The starting design is a minibinder of 81 residues, set against a DUF6898 domain-containing protein from Rhodospirillaceae.

Target: MGTHQGNRPMTAKSSMPSRPREVLYEIRQSGAYMRVAAIDAETGIEAVMVGPASASLTTLQHNAARKLAFILSRNETPGR

Starting design: NLPPDTTFFIKGPAEPELTVDPKEYRRILRGTIEVMKETKKNDPKLFRRIHQDAVDVVKEDIEIFILDMADELAELEATGN

Predicted complex (target, then binder):
Amino acid sequence: MGTHQGNRPMTAKSSMPSRPREVLYEIRQSGAYMRVAAIDAETGIEAVMVGPASASLTTLQHNAARKLAFILSRNETPGR
Amino acid sequence: NLPPDTTFFIKGPAEPELTVDPKEYRRILRGTIEVMKETKKNDPKLFRRIHQDAVDVVKEDIEIFILDMADELAELEATGN
Repeated sequence: MGTHQGNRPMTAKSSMPSRPREVLYEIRQSGAYMRVAAIDAETGIEAVMVGPASASLTTLQHNAARKLAFILSRNETPGR
Repeated sequence: NLPPDTTFFIKGPAEPELTVDPKEYRRILRGTIEVMKETKKNDPKLFRRIHQDAVDVVKEDIEIFILDMADELAELEATGN
């Protein structure tokens, strides 16, 4: 039963059963204004996206989460 | 009076890659600007409650954009020159 290396995700073998990173969303709507904060539960770091309430909530969440990921990735490299 | 805040779980970010899609961001920002214009005109009290929040978020967006540009410049220096 050979394991093929290279063609598989780098499962980082010791990659634990990765706990999905817990992200909390706070969603507030004020009239036609929508504010979505994505908050990393472990660190408390948050990223906020705003937009019209007519925009897809999924789109606003996606953009907030992408901002959060950017911020978290810079924090992994100790930004002085 | 808005509905209670909603919380969701998602798996961690797919990848720390990065950049917001510029076309999608511009569309959202343009929509936000239109909402602010209409709100200022039709409901000035609400406008005052939400305007500073929107300004603060856009300032953060600009800061992130600058940091992303700094990262791109550093990569160019490391590989190009």

The binder's first strand lies along the target's sheet, with F8 against target I27. Its first two helices cover the neighboring surface, from target Y33 across M49 to the helix bearing K67 and F70. All structures and binding outcomes here are in silico predictions, and none has been measured. The starting design is the current lead until something displaces it.

Computed for D71->E: essentially unaltered binding. Aspartate and glutamate at this spot in the binder's third helix both form a salt bridge with target R74, so the extra length seems immaterial. The lead stands.

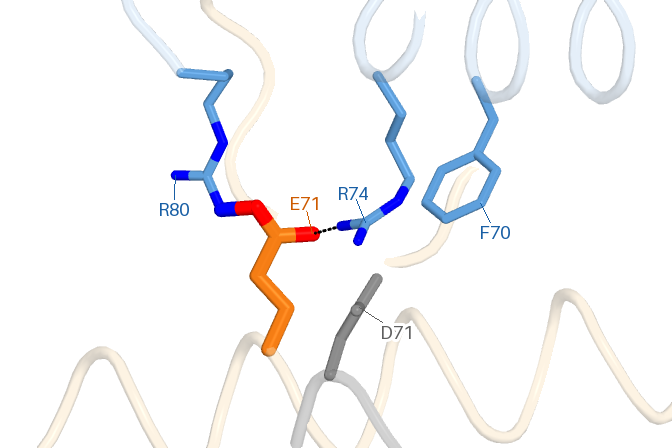
D71->E near target F70 and R74, with the old side chain gray, the new one orange and target residues blue. The close-ups each come from a single predicted structure, whose polar contacts are dashed; the description keeps to bonds found in a majority of the models.

If you make F9->L, predicted binding stays about level. In the binder's first strand, phenylalanine only grazes target L24, while leucine rests against target E26. The exchange brings no evident advantage and is not kept.

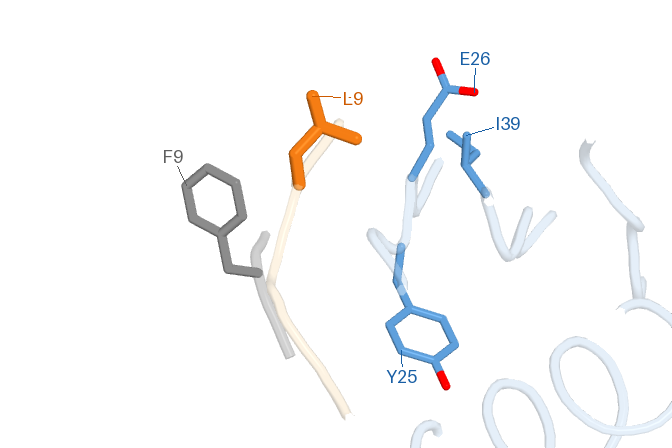
F9->L beside target Y25 and E26, with the old binder laid onto the new pose.

With I50->T, the design is predicted to bind far more loosely. Binder I50, in the second helix, leans on target Y33, and with threonine there the complex has no reliable placement. A smaller, polar side chain is probably poor cover for that ring.

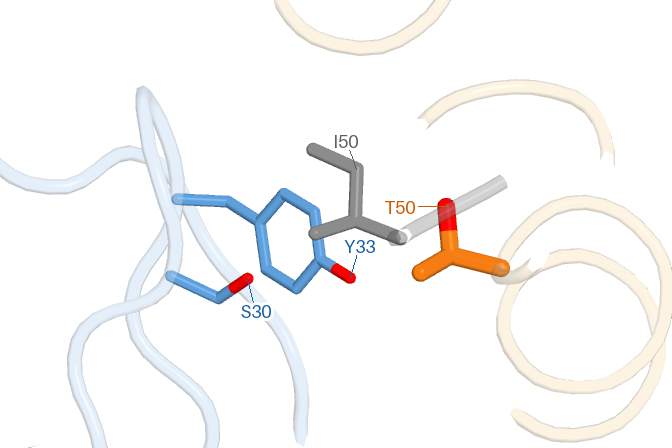
I50->T with target S30 and Y33.

The calculation for D53->S gives much weaker binding. One turn further along, binder D53 hydrogen-bonds to target Y33 and forms a salt bridge with target R35. Serine has neither the charge nor the reach, which may be why the docking becomes uncertain.

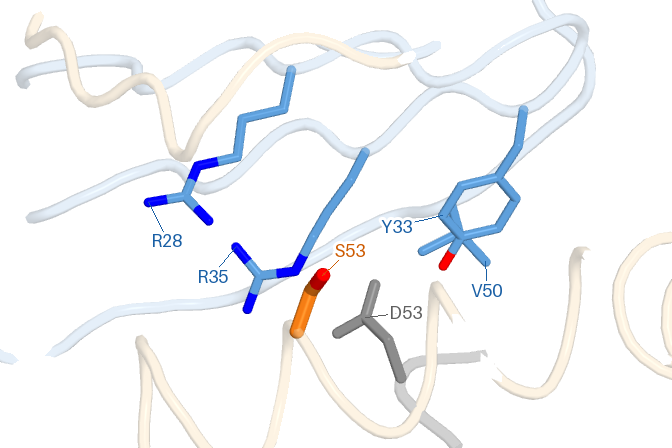
D53->S near target Y33 and R35, with the variant laid onto the earlier design's pose.

Make T32->V, and expected binding hardly moves. The threonine, in the binder's first helix, brushes target Y33 and V50 through P52, while valine settles against target V50 and G51. That closer nonpolar contact isn't enough to replace the lead.

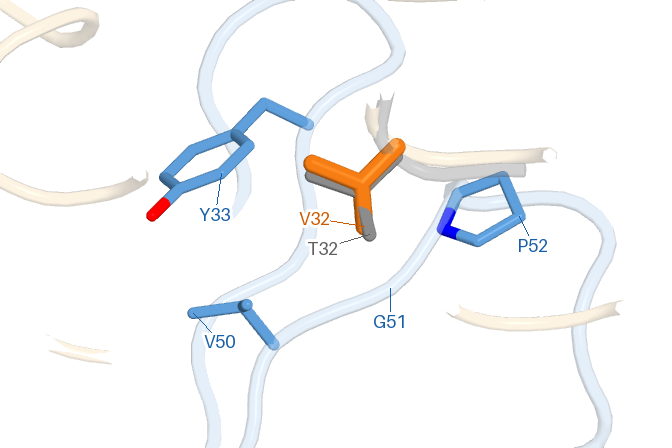
T32->V facing target Y33, V50, G51 and P52.

As for Y25->K, the modelled binder holds on far more loosely. Its first-helix tyrosine lies against target M49, and the lysine variant finds no dependable pose. A flexible, charged chain is presumably a poor substitute for a broad ring against methionine.

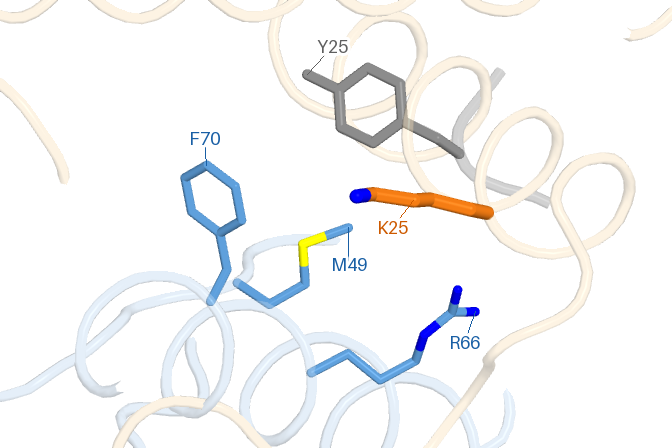
Y25->K near target M49, R66 and F70, with the variant laid onto the earlier design's pose.

K11->M computes as much weaker binding. The lysine in the binder's strand has no persistent partner, whereas methionine reaches target E22, V23 and L24. But the pose shifts, and the binder's first helix gives up contacts with target M49, T59 and L60. The local gain seems to cost a better arrangement overall.

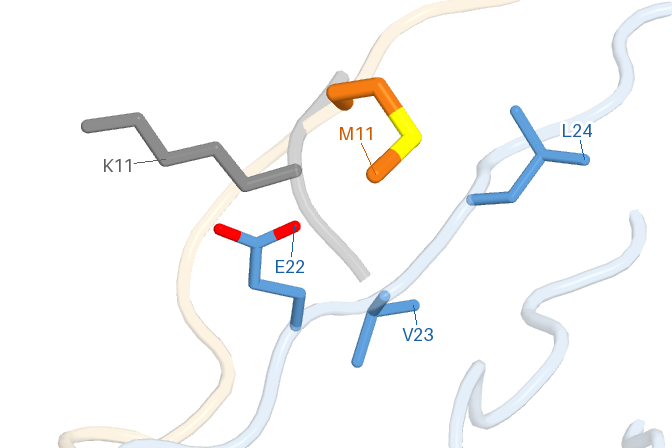
K11->M beside target E22, V23 and L24, with the old binder laid onto the new pose.

If you combine L46->A, D53->S and D68->E, predicted binding goes down. In the binder's second helix, A46 loses the leucine's contact with target S30, and S53 merely skims target R35. In the following loop, E68 stays on target F70 and adds a salt bridge to target R66. The drop is smaller than with D53->S alone, so the other changes may partly compensate.

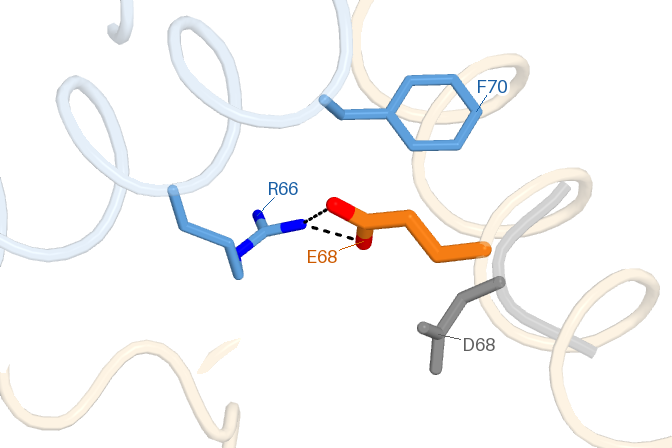
D68->E with target R66 and F70.

With A54->Y and D71->Q together, the design is expected to bind far more loosely. Binder A54 sits against target Y33 and binder D71 pairs with target R74, but the variant cannot be placed with confidence. Crowding by the tyrosine and loss of the charge are both plausible, and I can't separate them.

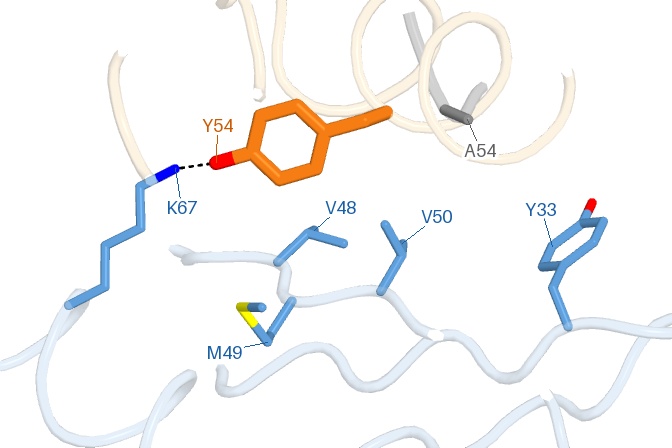
A54->Y among target Y33, V48, M49 and V50.

Computed for P13->K with A14->L: tighter binding. At the end of the binder's strand, lysine touches the target only lightly, as proline did. Next door, where alanine had no steady contact, L14 nestles among target P17, R21, V23, A65 and A69, and its backbone hydrogen-bonds to that of R21. The pose shifts too. Burying leucine is an attractive explanation, though removing proline may also help the backbone pair. This becomes the current lead.

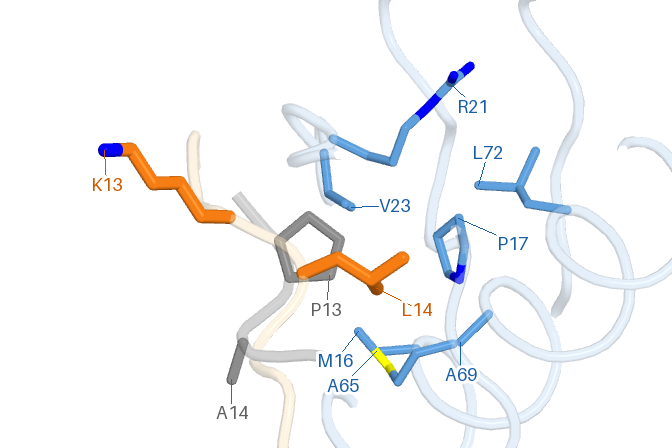
P13->K and A14->L near target R21, V23, A65 and A69, with the old binder laid onto the new pose.

Add I28->L, V35->S and D71->R, and predicted binding falls steeply. The binder shifts, and its residue 28 moves from target T59 and L60 to N63 and R66. Serine loses the valine's contacts with target A32, Y33 and P52, and arginine ends the salt bridge to the likewise positive target R74. Any of these could contribute, and none is kept.

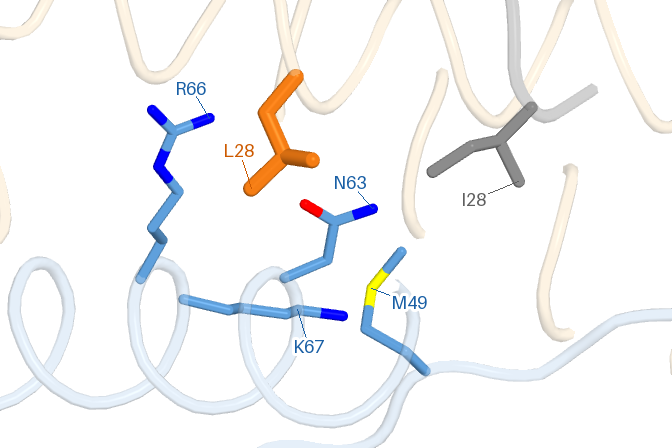
I28->L near target N63 and R66, with the old binder laid onto the new pose.

With V20->I, the modelled design binds much like the current lead. The valine, in a binder loop, touches target N63 and R66, and isoleucine retains only R66. The added methyl offers no apparent benefit, so the lead is unchanged.

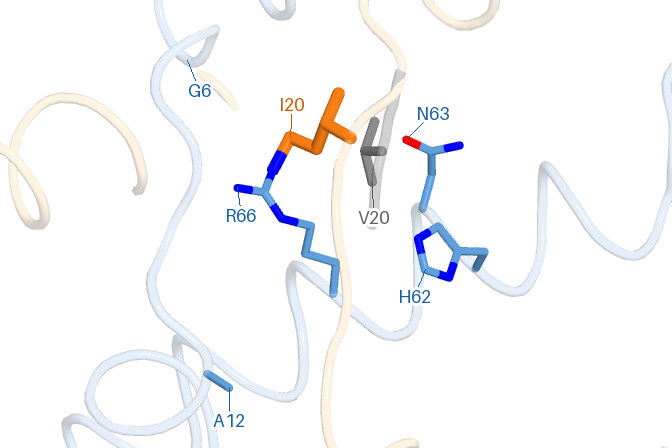
V20->I beside target H62, N63 and R66.

For D5->E, V20->I and R48->E together, the computed binding is tighter. Binder E5 only brushes target R28, Q29 and S30, where aspartate hydrogen-bonded to S30. Binder I20 touches target N63 and R66, and residue 48 has no steady partner before or after. Elsewhere, binder M36 and A54 come against target Y33, and binder R49 is no longer close to the like charge of target R28.

Since V20->I alone was neutral, I suspect the acidic changes or the combination, perhaps through better electrostatics, but the changed residues' own contacts don't explain the gain. All three carry into the new lead.

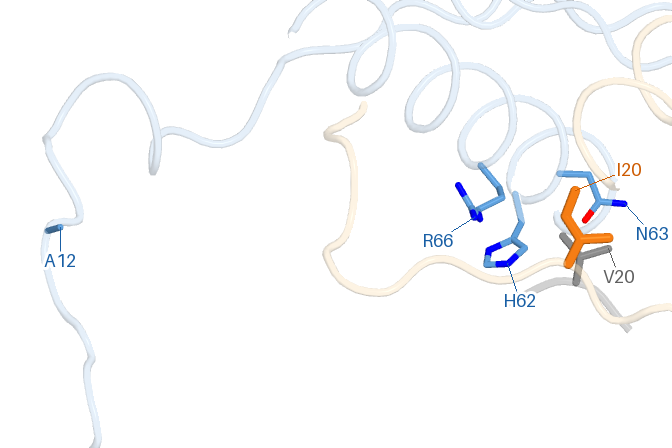
V20->I with target A12, H62, N63 and R66.

If you then make D53->E, predicted binding goes up. Glutamate preserves the hydrogen bond to target Y33 and the salt bridge to target R35, and also lies along that arginine. Binder F65 meets target K67 as well, though some contacts with target F70 fade. Taken with the serine result, this suggests the site wants an acid and favors the longer one. This is now the current lead.

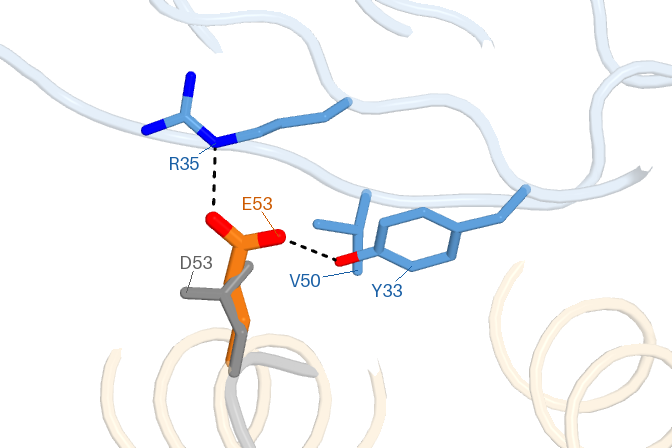
D53->E with target Y33, R35 and V50.

With L14->I, E24->Q and F65->D, the design is predicted to bind far more loosely. Binder I14 loses target A65 and the backbone bond to target R21. Q24 still hydrogen-bonds to target T59 but no longer nestles against it. D65, in the binder's second helix, abandons the phenylalanine's contacts with target M49 and K67. The blame can't be apportioned, and the lead stands.

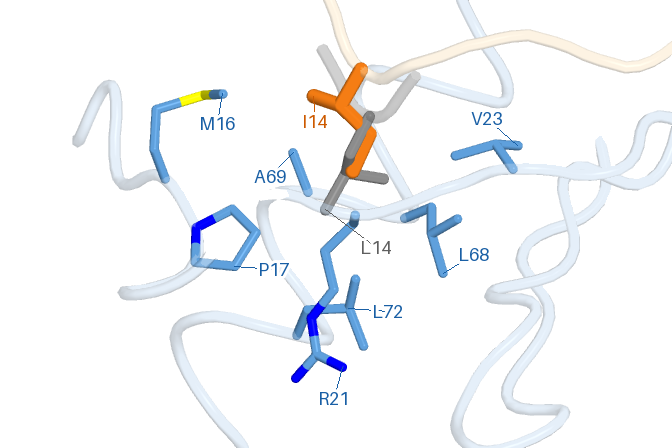
L14->I among target R21, V23, L68 and A69.

The prediction for D61->N is much weaker binding. The aspartate, in the binder's second helix, touches target M49 and forms a salt bridge with target K67. Asparagine still hydrogen-bonds to that lysine, but the charge pairing and M49 contact go, and binder F65 leaves K67. With side chains so alike in size, charge is the likely difference, and D61 stays.

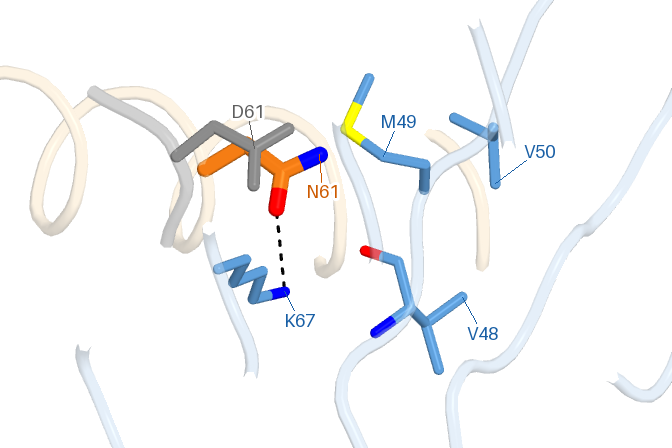
D61->N near target M49 and K67.

Make F9->L, T19->A and F65->L, and modelled binding drops sharply. Binder L9 keeps target E26 but loses L24, and loop residue 19 only skims the target either way. Binder L65 loses the ring's contacts with target M49 and K67, while binder I20 leaves target N63 and R66. F9->L was neutral in the starting design, which makes F65->L my suspect, though it is never tested alone.

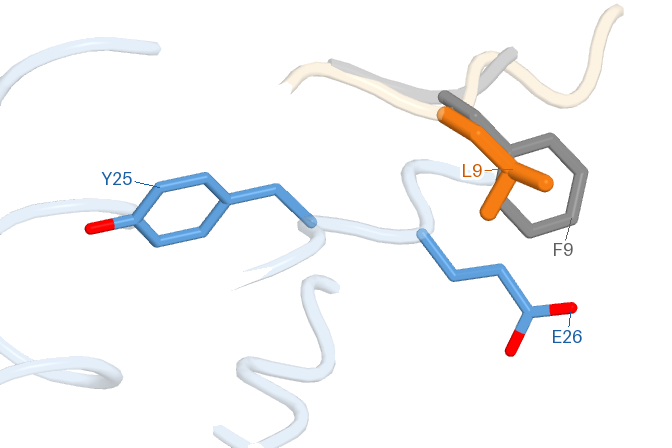
F9->L beside target Y25 and E26, with the old binder laid onto the new pose.

The best design overall is the one completed by D53->E, which also carries D5->E, P13->K, A14->L, V20->I and R48->E. It is predicted to bind far better than the start, with a confidently modelled interface.

Final design: NLPPETTFFIKGKLEPELTIDPKEYRRILRGTIEVMKETKKNDPKLFERIHQEAVDVVKEDIEIFILDMADELAELEATGN

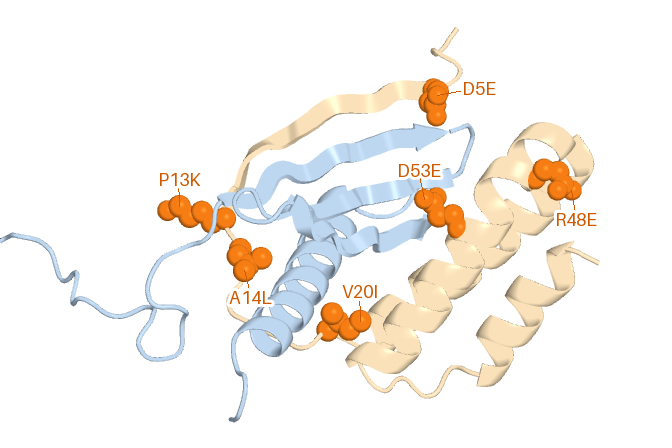
The final complex, with the target pale blue, the binder pale orange and side chains that differ from the start as orange spheres.

For this target, the predictions favor a binder strand that pairs backbone to backbone along target R21 to Q29, ending in a leucine at binder position 14 tucked among target V23, A65, L68 and A69. They favor substantial nonpolar or aromatic cover, with binder I50 and V35 on target Y33, and binder Y25 and probably F65 on target M49. They also favor well-placed acids, with glutamate at binder 53 for target Y33 and R35, and aspartate at binder 61 for target K67, which binder E60 also engages.

The modelled interface tolerates conservative swaps at binder 9, 20, 32 and 71 in the backgrounds tried. The things to avoid are neutralizing binder 53 or 61, putting small polar or charged side chains in place of the nonpolar cover, and adding a contact, as methionine does at binder 11, that comes with the first helix leaving its seat.